User: The target is a MarR family transcriptional regulator: MPTAEPTPPLPPTSAEAPLNADEAPLLPDDAPLNTVDALVQLSFLVQGVLTATGAAHDLSVIQLRLLGVLRDRQAGMLELGRHLGLDKSSMTGLVGRAEKRGLVRRSPSPHDGRAVLVSLTEEGRRLAEEGAEEITRRLTQATAHLGAEGRAELTRLVGTVLRRVGG

The starting nanobody, numbered sequentially like the target, is: EVQLVESGGGVVQPGGSLRLSCAASGFTIEHSLMSWVRQAPGKGPEWVSSIGARNSRIMYADSVKGRFTISRDNSKNTLYLQMNSLRPEDTALYYCAKDSLFTDEVIRSSQGTLVTVSS

Computed backbone of the complex, before any changes:
Amino acid sequence: MPTAEPTPPLPPTSAEAPLNADEAPLLPDDAPLNTVDALVQLSFLVQGVLTATGAAHDLSVIQLRLLGVLRDRQAGMLELGRHLGLDKSSMTGLVGRAEKRGLVRRSPSPHDGRAVLVSLTEEGRRLAEEGAEEITRRLTQATAHLGAEGRAELTRLVGTVLRRVGG
Amino acid sequence: EVQLVESGGGVVQPGGSLRLSCAASGFTIEHSLMSWVRQAPGKGPEWVSSIGARNSRIMYADSVKGRFTISRDNSKNTLYLQMNSLRPEDTALYYCAKDSLFTDEVIRSSQGTLVTVSS
Repeated sequence: MPTAEPTPPLPPTSAEAPLNADEAPLLPDDAPLNTVDALVQLSFLVQGVLTATGAAHDLSVIQLRLLGVLRDRQAGMLELGRHLGLDKSSMTGLVGRAEKRGLVRRSPSPHDGRAVLVSLTEEGRRLAEEGAEEITRRLTQATAHLGAEGRAELTRLVGTVLRRVGG
Repeated sequence: EVQLVESGGGVVQPGGSLRLSCAASGFTIEHSLMSWVRQAPGKGPEWVSSIGARNSRIMYADSVKGRFTISRDNSKNTLYLQMNSLRPEDTALYYCAKDSLFTDEVIRSSQGTLVTVSS
């Protein structure tokens, strides 16, 4: 039998040495992360939430994103492919599988009868809205211990980073 | 094309009121998580309030609770922010945003509407 997969990307408490001896004494289990490691670990936390949310509904992350984009609009195949980073054949397969599950439907565009629009069915909408609520709840819970002031500061700092890199 | 257009800003005395509007096109506001965000001069963006799909999960920043009310009119595809008991620290450019939980782009108006609270 194969052994269990490796532990999460970072060990919770293992540190070989303090990162900076000039800082105040650190508790052994509270060694600080550097900023790069902190960003990477935060990204894994967020991705885990997306994956778990999709898996609860037998959806991959890309399937969850498809429903999410369509949550509040109808869209053509080209637009969806751009949002999802998928080529034509992959988009056709993704939409086809979602249609077979009763989550989306294709219809002629009211503006141009030769154009095809993709939209959610009621079941697809229900799953997309449930997914958005679950992601919001889980990430809110994961940051709750920061308090309102801590969450506002986190949001401010992240916004500063995103603004400076220009997207 | 998705567009968000704000209006309703202006100059008001402390303690005054304003109602901001955000007209949306290219998507259905009823099914979106929508937010108001503000940016004071020299500061980064600060989240103000959010309203979830079908009015679920209405939330406010502590600094505005009890003074601001977020709402929407689905028939007009328009988001509102009623701002009462305004203070000088509420002075900022206000803009609305559509959630980015599933897309790689943050969709918000590039213009915003300016609110100035001064004596």

Advisor: Every structure and binding outcome here is computed rather than measured.

User: Binder A53, in CDR2, rests against target E129. Judge the A53G mutant: does predicted binding drop?

Advisor: Yes, it drops, so the start remains the running best. The mutant cannot be placed reliably; losing the methyl group may remove packing or loosen the loop.

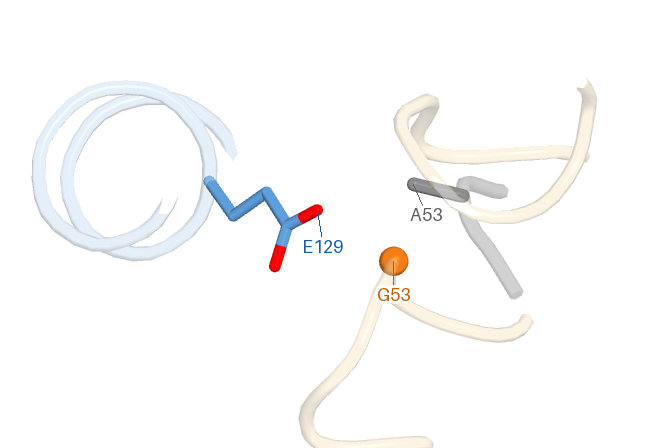
A53G near target E129, with the old side chain gray, the new one orange and target residues blue. Dashes in these pictures mark polar contacts in a single prediction; only those that persist from model to model count as bonds in the text.

User: Binder D99, in CDR3, forms a salt bridge with target R71. Any binding penalty from D99N?

Advisor: Yes, a large predicted penalty. No dependable pose emerges. Asparagine is similar in size but neutral, suggesting the charge matters.

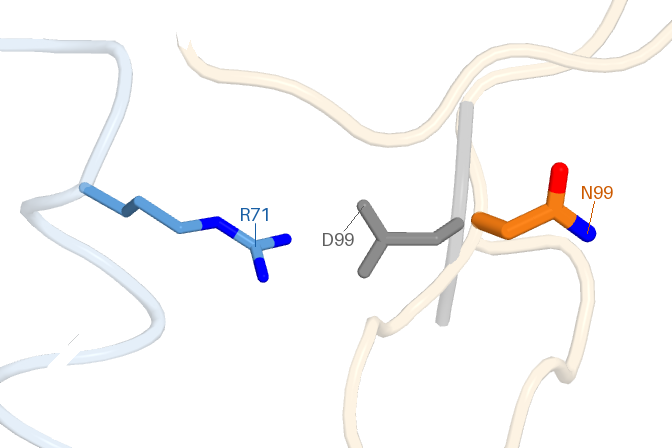
D99N laid onto the earlier pose, beside target R71.

User: Binder H31, in CDR1, touches target D72 and R125 and hydrogen-bonds to E129. How does H31N change binding?

Advisor: It erodes predicted binding. N31 keeps only the contact with target D72, perhaps being too short to reach the others.

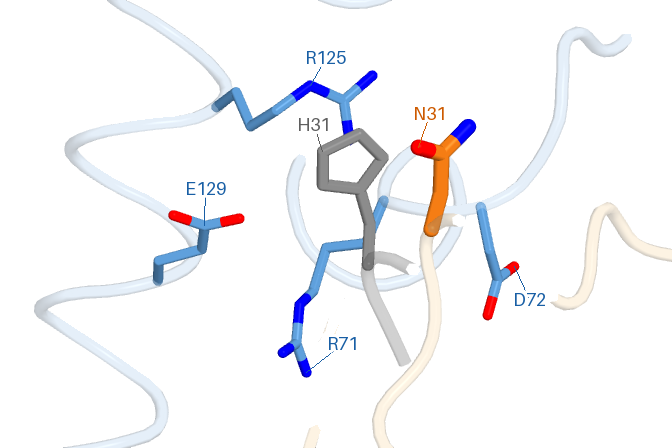
H31N among target R71, D72, R125 and E129.

User: Binder N55, in CDR2, has no consistent target contact. Does binding drop with N55S?

Advisor: No, predicted binding climbs, and this becomes the running best. S55 has no stable contact either, but binder A53 gains a backbone hydrogen bond to target E133, and binder K98 now leans on target D72. Serine may let the loop settle differently.

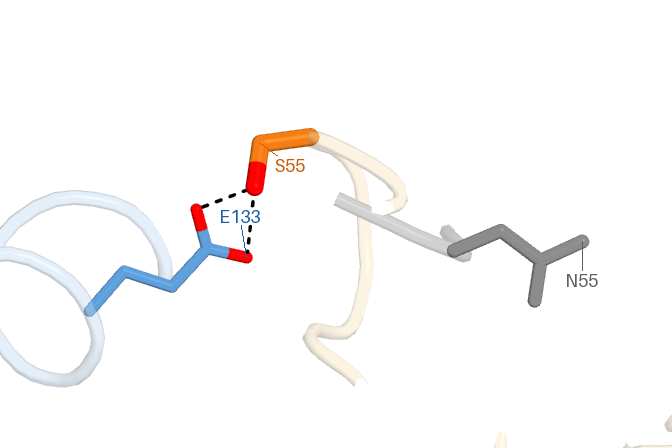
N55S near target E133, with the old binder laid onto the new pose.

User: Binder A53 now meets both target E129 and E133. Any penalty from A53G on this background?

Advisor: Yes, a large one in the prediction. The placement is uncertain, but glycine's flexibility could unsettle both contacts.

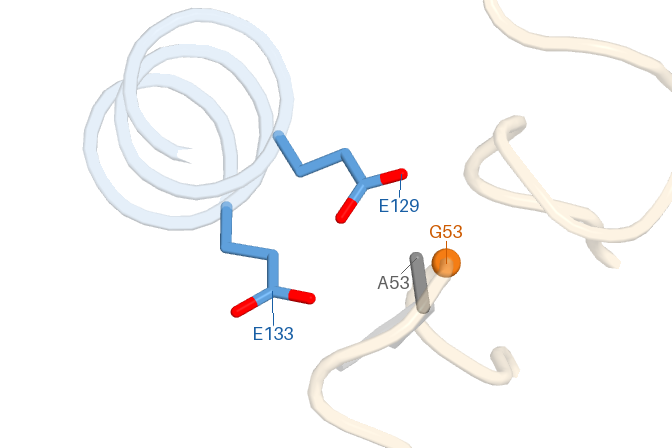
A53G beside target E129 and E133.

User: Binder T103, in CDR3, grazes target V69. Explain briefly how T103M changes binding.

Advisor: It weakens modelled binding. M103 only brushes target R73. Binder D104 loses its hydrogen bond to target H83, and binder E105 its salt bridge with target R73, so the longer side chain may displace its neighbours.

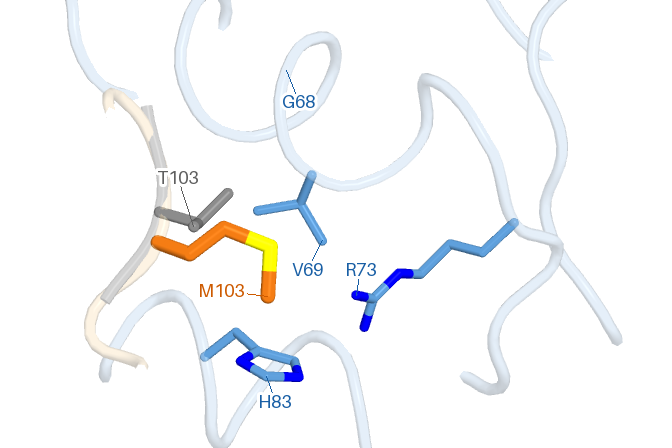
T103M with target G68, V69, R73 and H83.

User: Binder K98, at the base of CDR3, lies against target D72 in a salt bridge, close to the positive R71. Judge K98E: does binding drop?

Advisor: Yes, predicted binding drops sharply. There is no trustworthy pose. Glutamate could attract target R71, but repulsion from D72 probably outweighs that.

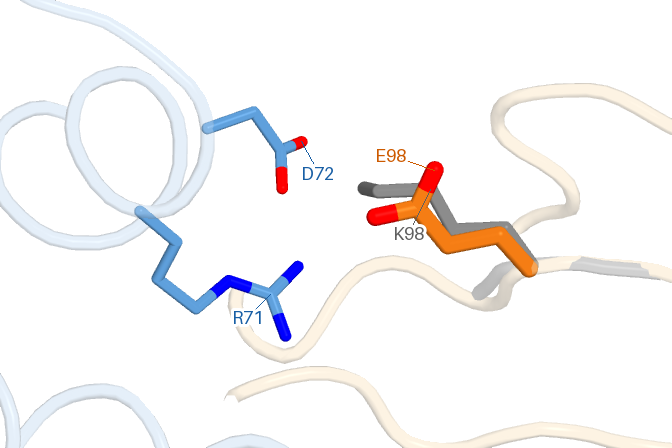
K98E laid onto the earlier pose, beside target R71 and D72.

User: Binder L33, ending CDR1, sits against target E133 and T136. Any penalty from L33Q?

Advisor: None predicted, and no bonus either, so the running best keeps leucine. Q33 touches and hydrogen-bonds to target T136 but leaves E133, apparently an even trade.

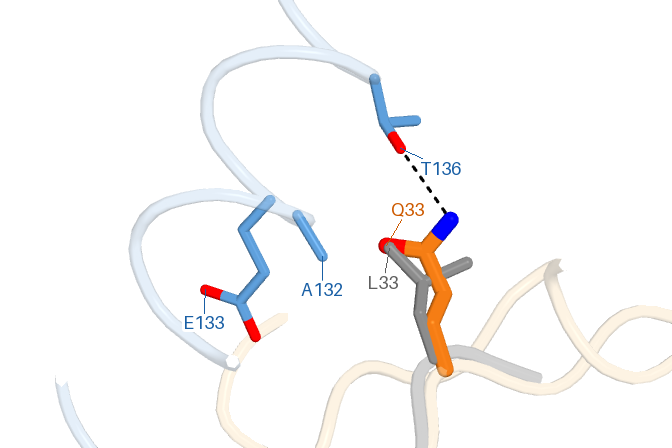
L33Q with target A132, E133 and T136.

User: How does A53K change binding, given that the alanine touches target E129 and its backbone bonds to E133?

Advisor: It severely erodes predicted binding. The complex is too uncertain to read contacts from. Despite the nearby acids, lysine may simply be too long.

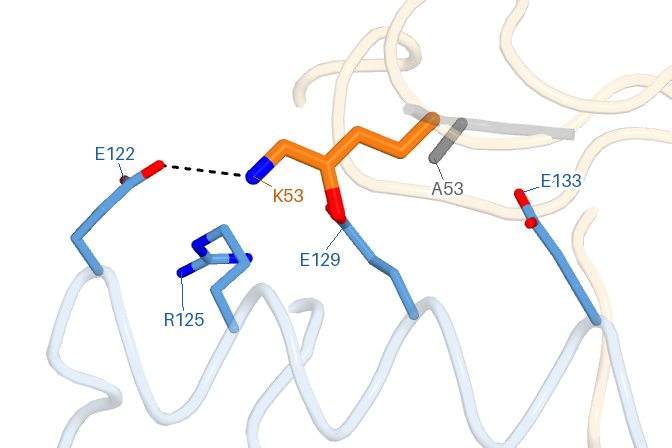
A53K among target E122, R125, E129 and E133.

User: Binder H31 currently touches target R125 and hydrogen-bonds to E129. Does binding drop with H31R?

Advisor: Yes, computed binding falls steeply. No reliable arrangement appears. Arginine may crowd or repel target R125; together with H31N, this suggests histidine's size and hydrogen bonding suit the spot.

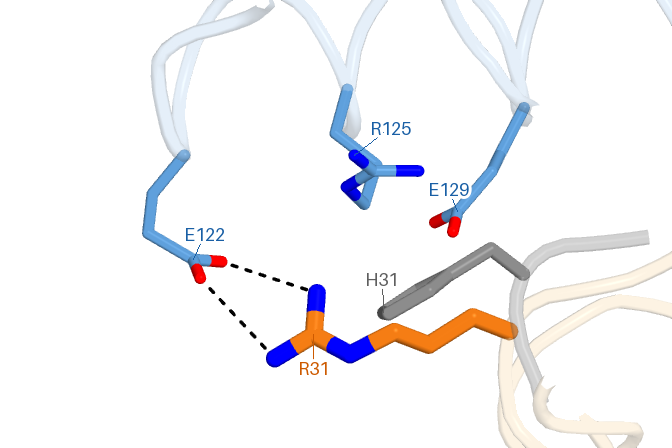
H31R with target E122, R125 and E129.

User: Binder F102, in CDR3, nestles among target L64, R65, G68, R71, A132 and I135. Any penalty from F102Q?

Advisor: Yes, a heavy predicted penalty. The mutant finds no convincing position. A flexible polar amide probably cannot replace an aromatic ring packed between helices.

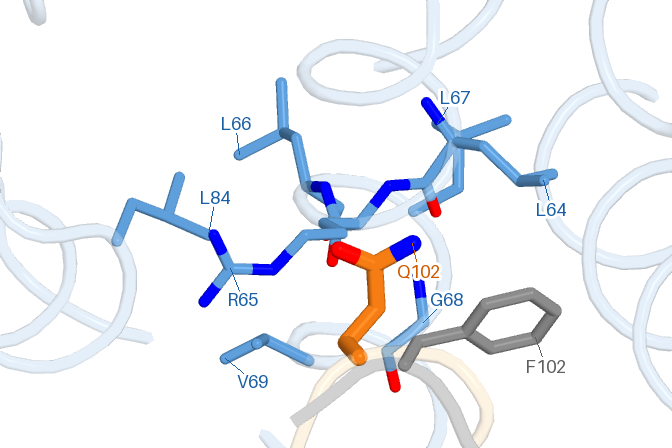
F102Q laid onto the earlier pose, near target L64, R65, G68 and V69.

User: Back to binder L33, against target E133 and T136. How does L33I change binding?

Advisor: It boosts predicted binding and joins N55S in the running best. I33 touches target A132 and E133, and binder R57 gains a salt bridge with E133. Binder D104 and E105 lose target H83, and binder K98 its packing against target D72. Isoleucine's earlier branching may seat the binder more favorably on the helix carrying E133.

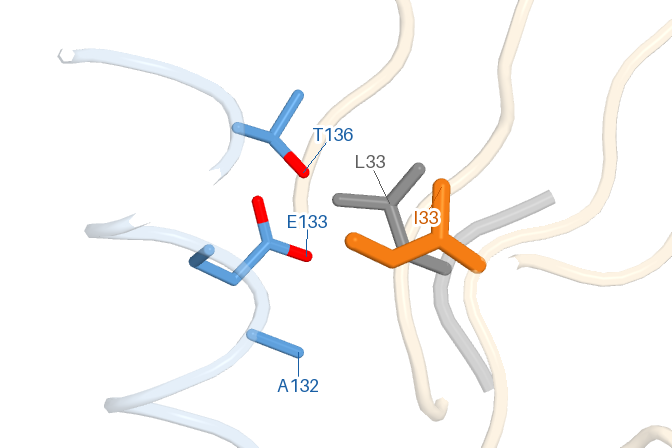
L33I with target A132, E133 and T136.

User: Binder A53 now touches just target E129. Judge A53G here: does binding drop?

Advisor: Yes, it drops in the prediction. G53 makes a backbone hydrogen bond to target E133 but loses E129, again suggesting the methyl group is useful.

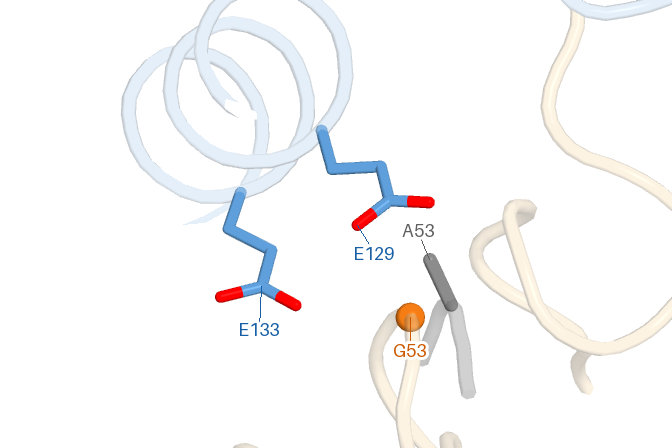
A53G alongside target E129 and E133.

User: Binder I29, in CDR1, makes no lasting target contact. Any penalty from I29F?

Advisor: Yes, a large computed penalty. F29 has no lasting contact either. Binder H31 trades its hydrogen bond with target E129 for bonds to R125 and the R71 backbone. Binder D104 regains target H83, but binder R54 and R57 lose their salt bridges to target E122 and E133, respectively. The bulky ring may reshape the loops from within.

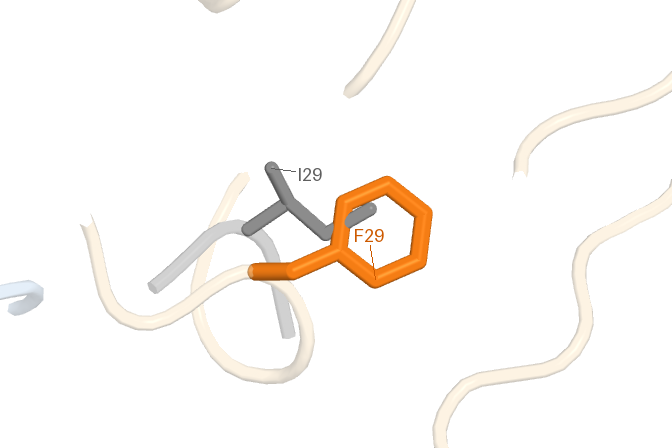
I29F, with no target residue close enough to draw.

User: Binder F102 retains its packing and now has a backbone hydrogen bond to target R65. How does F102Q change binding here?

Advisor: It greatly erodes predicted binding. The pose is again unresolved, consistent with the ring serving as an anchor.

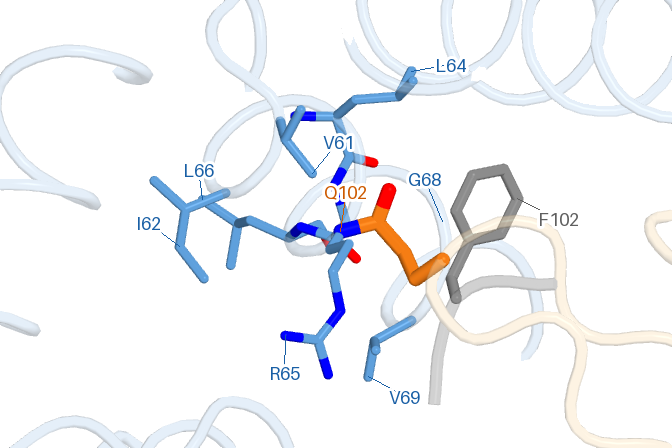
F102Q laid onto the earlier pose, near target V61, L64, R65 and G68.

User: Binder R108, ending CDR3, has no regular partner on the target. Does binding drop with R108E?

Advisor: Yes, it is predicted to drop. E108 finds no partner either, while binder R57 loses its bridge to target E133 and binder F102 its backbone bond to target R65. The contacts do not explain these indirect losses.

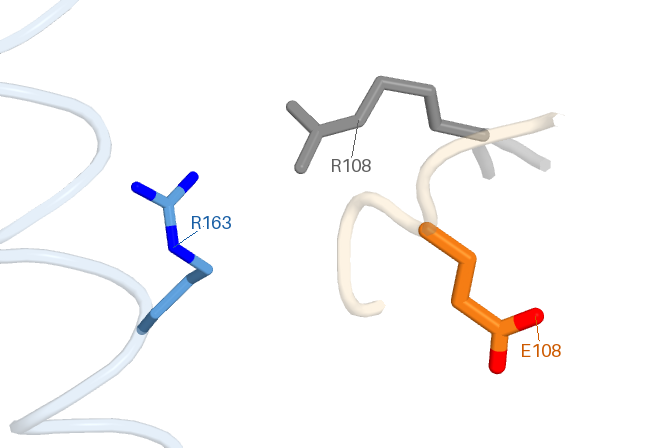
R108E with target R163.

User: Binder R54, in CDR2, forms salt bridges with target E122 and E129, near the positive R125. Any penalty from R54Y?

Advisor: Yes, a large modelled penalty. Y54 only skims target E129, and binder H31 loses its hydrogen bond there. New contacts from binder F102 to target G131 and binder E105 to target H83 apparently cannot replace the charge pairing.

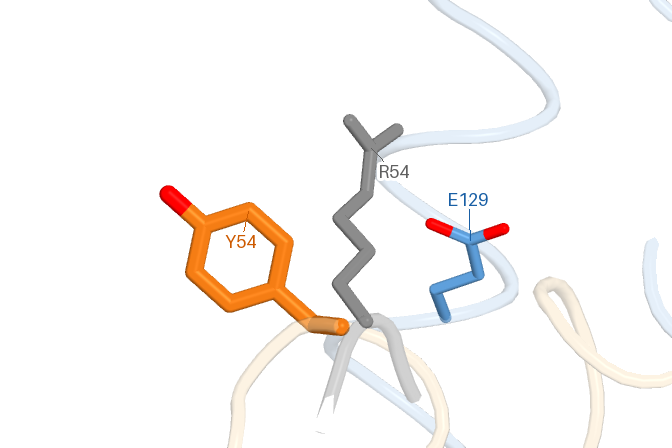
R54Y near target E129, with the old binder laid onto the new pose.

User: Binder F27, in CDR1, rests on target D72. How does F27K change binding?

Advisor: It leaves predicted binding about as is, and is not kept. K27 still touches target D72 but approaches the positive R73. Binder T28 gains contact with target D72 and binder H31 a hydrogen bond to target R125, while binder F102 loses its backbone bond to target R65. These changes may cancel.

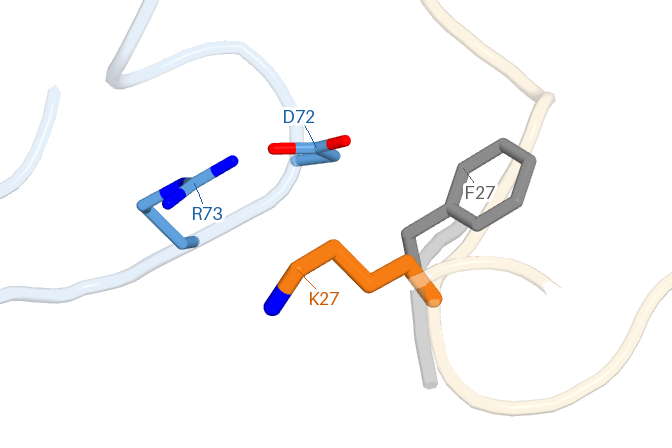
F27K beside target D72 and R73.

User: Which design comes out best overall?

Advisor: The one carrying N55S and L33I. Its predicted binding is far better than the start's, with moderate confidence in the modelled interface.

Its sequence is: EVQLVESGGGVVQPGGSLRLSCAASGFTIEHSIMSWVRQAPGKGPEWVSSIGARSSRIMYADSVKGRFTISRDNSKNTLYLQMNSLRPEDTALYYCAKDSLFTDEVIRSSQGTLVTVSS

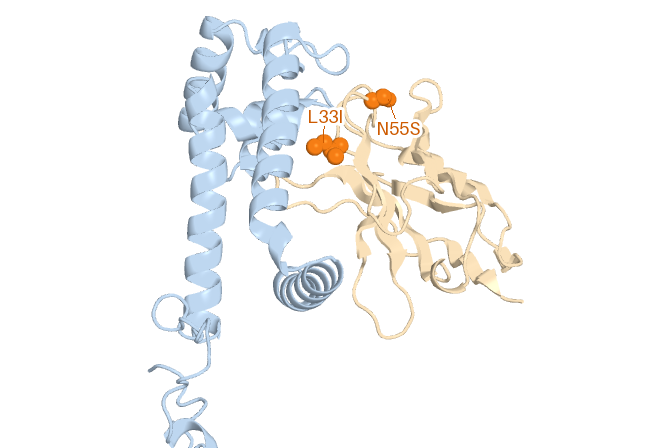
The final complex, target pale blue and binder pale orange, with the N55S and L33I side chains as orange spheres.

User: What does this target want from a binder?

Advisor: The predictions favor a hydrophobic anchor flanked by matched charges. The binder's aromatic F102 sits between target helices, with its neighbour L101 against target A132 and I135. Binder K98 and D99 complement target D72 and R71, while binder R54 and R57 supply positive charge for target E122, E129 and E133.

Along that acidic helix, the predictions prefer a binder with histidine at 31, a small alanine at 53 and a branched isoleucine at 33. Serine at 55 seems to help indirectly.

They disfavor making binder F102 polar, removing the charge at 54 or 99, reversing it at 98 or 108, putting glycine or lysine at 53, and adding bulk at 29 or 103. Even positions that do not touch the target can change predicted binding.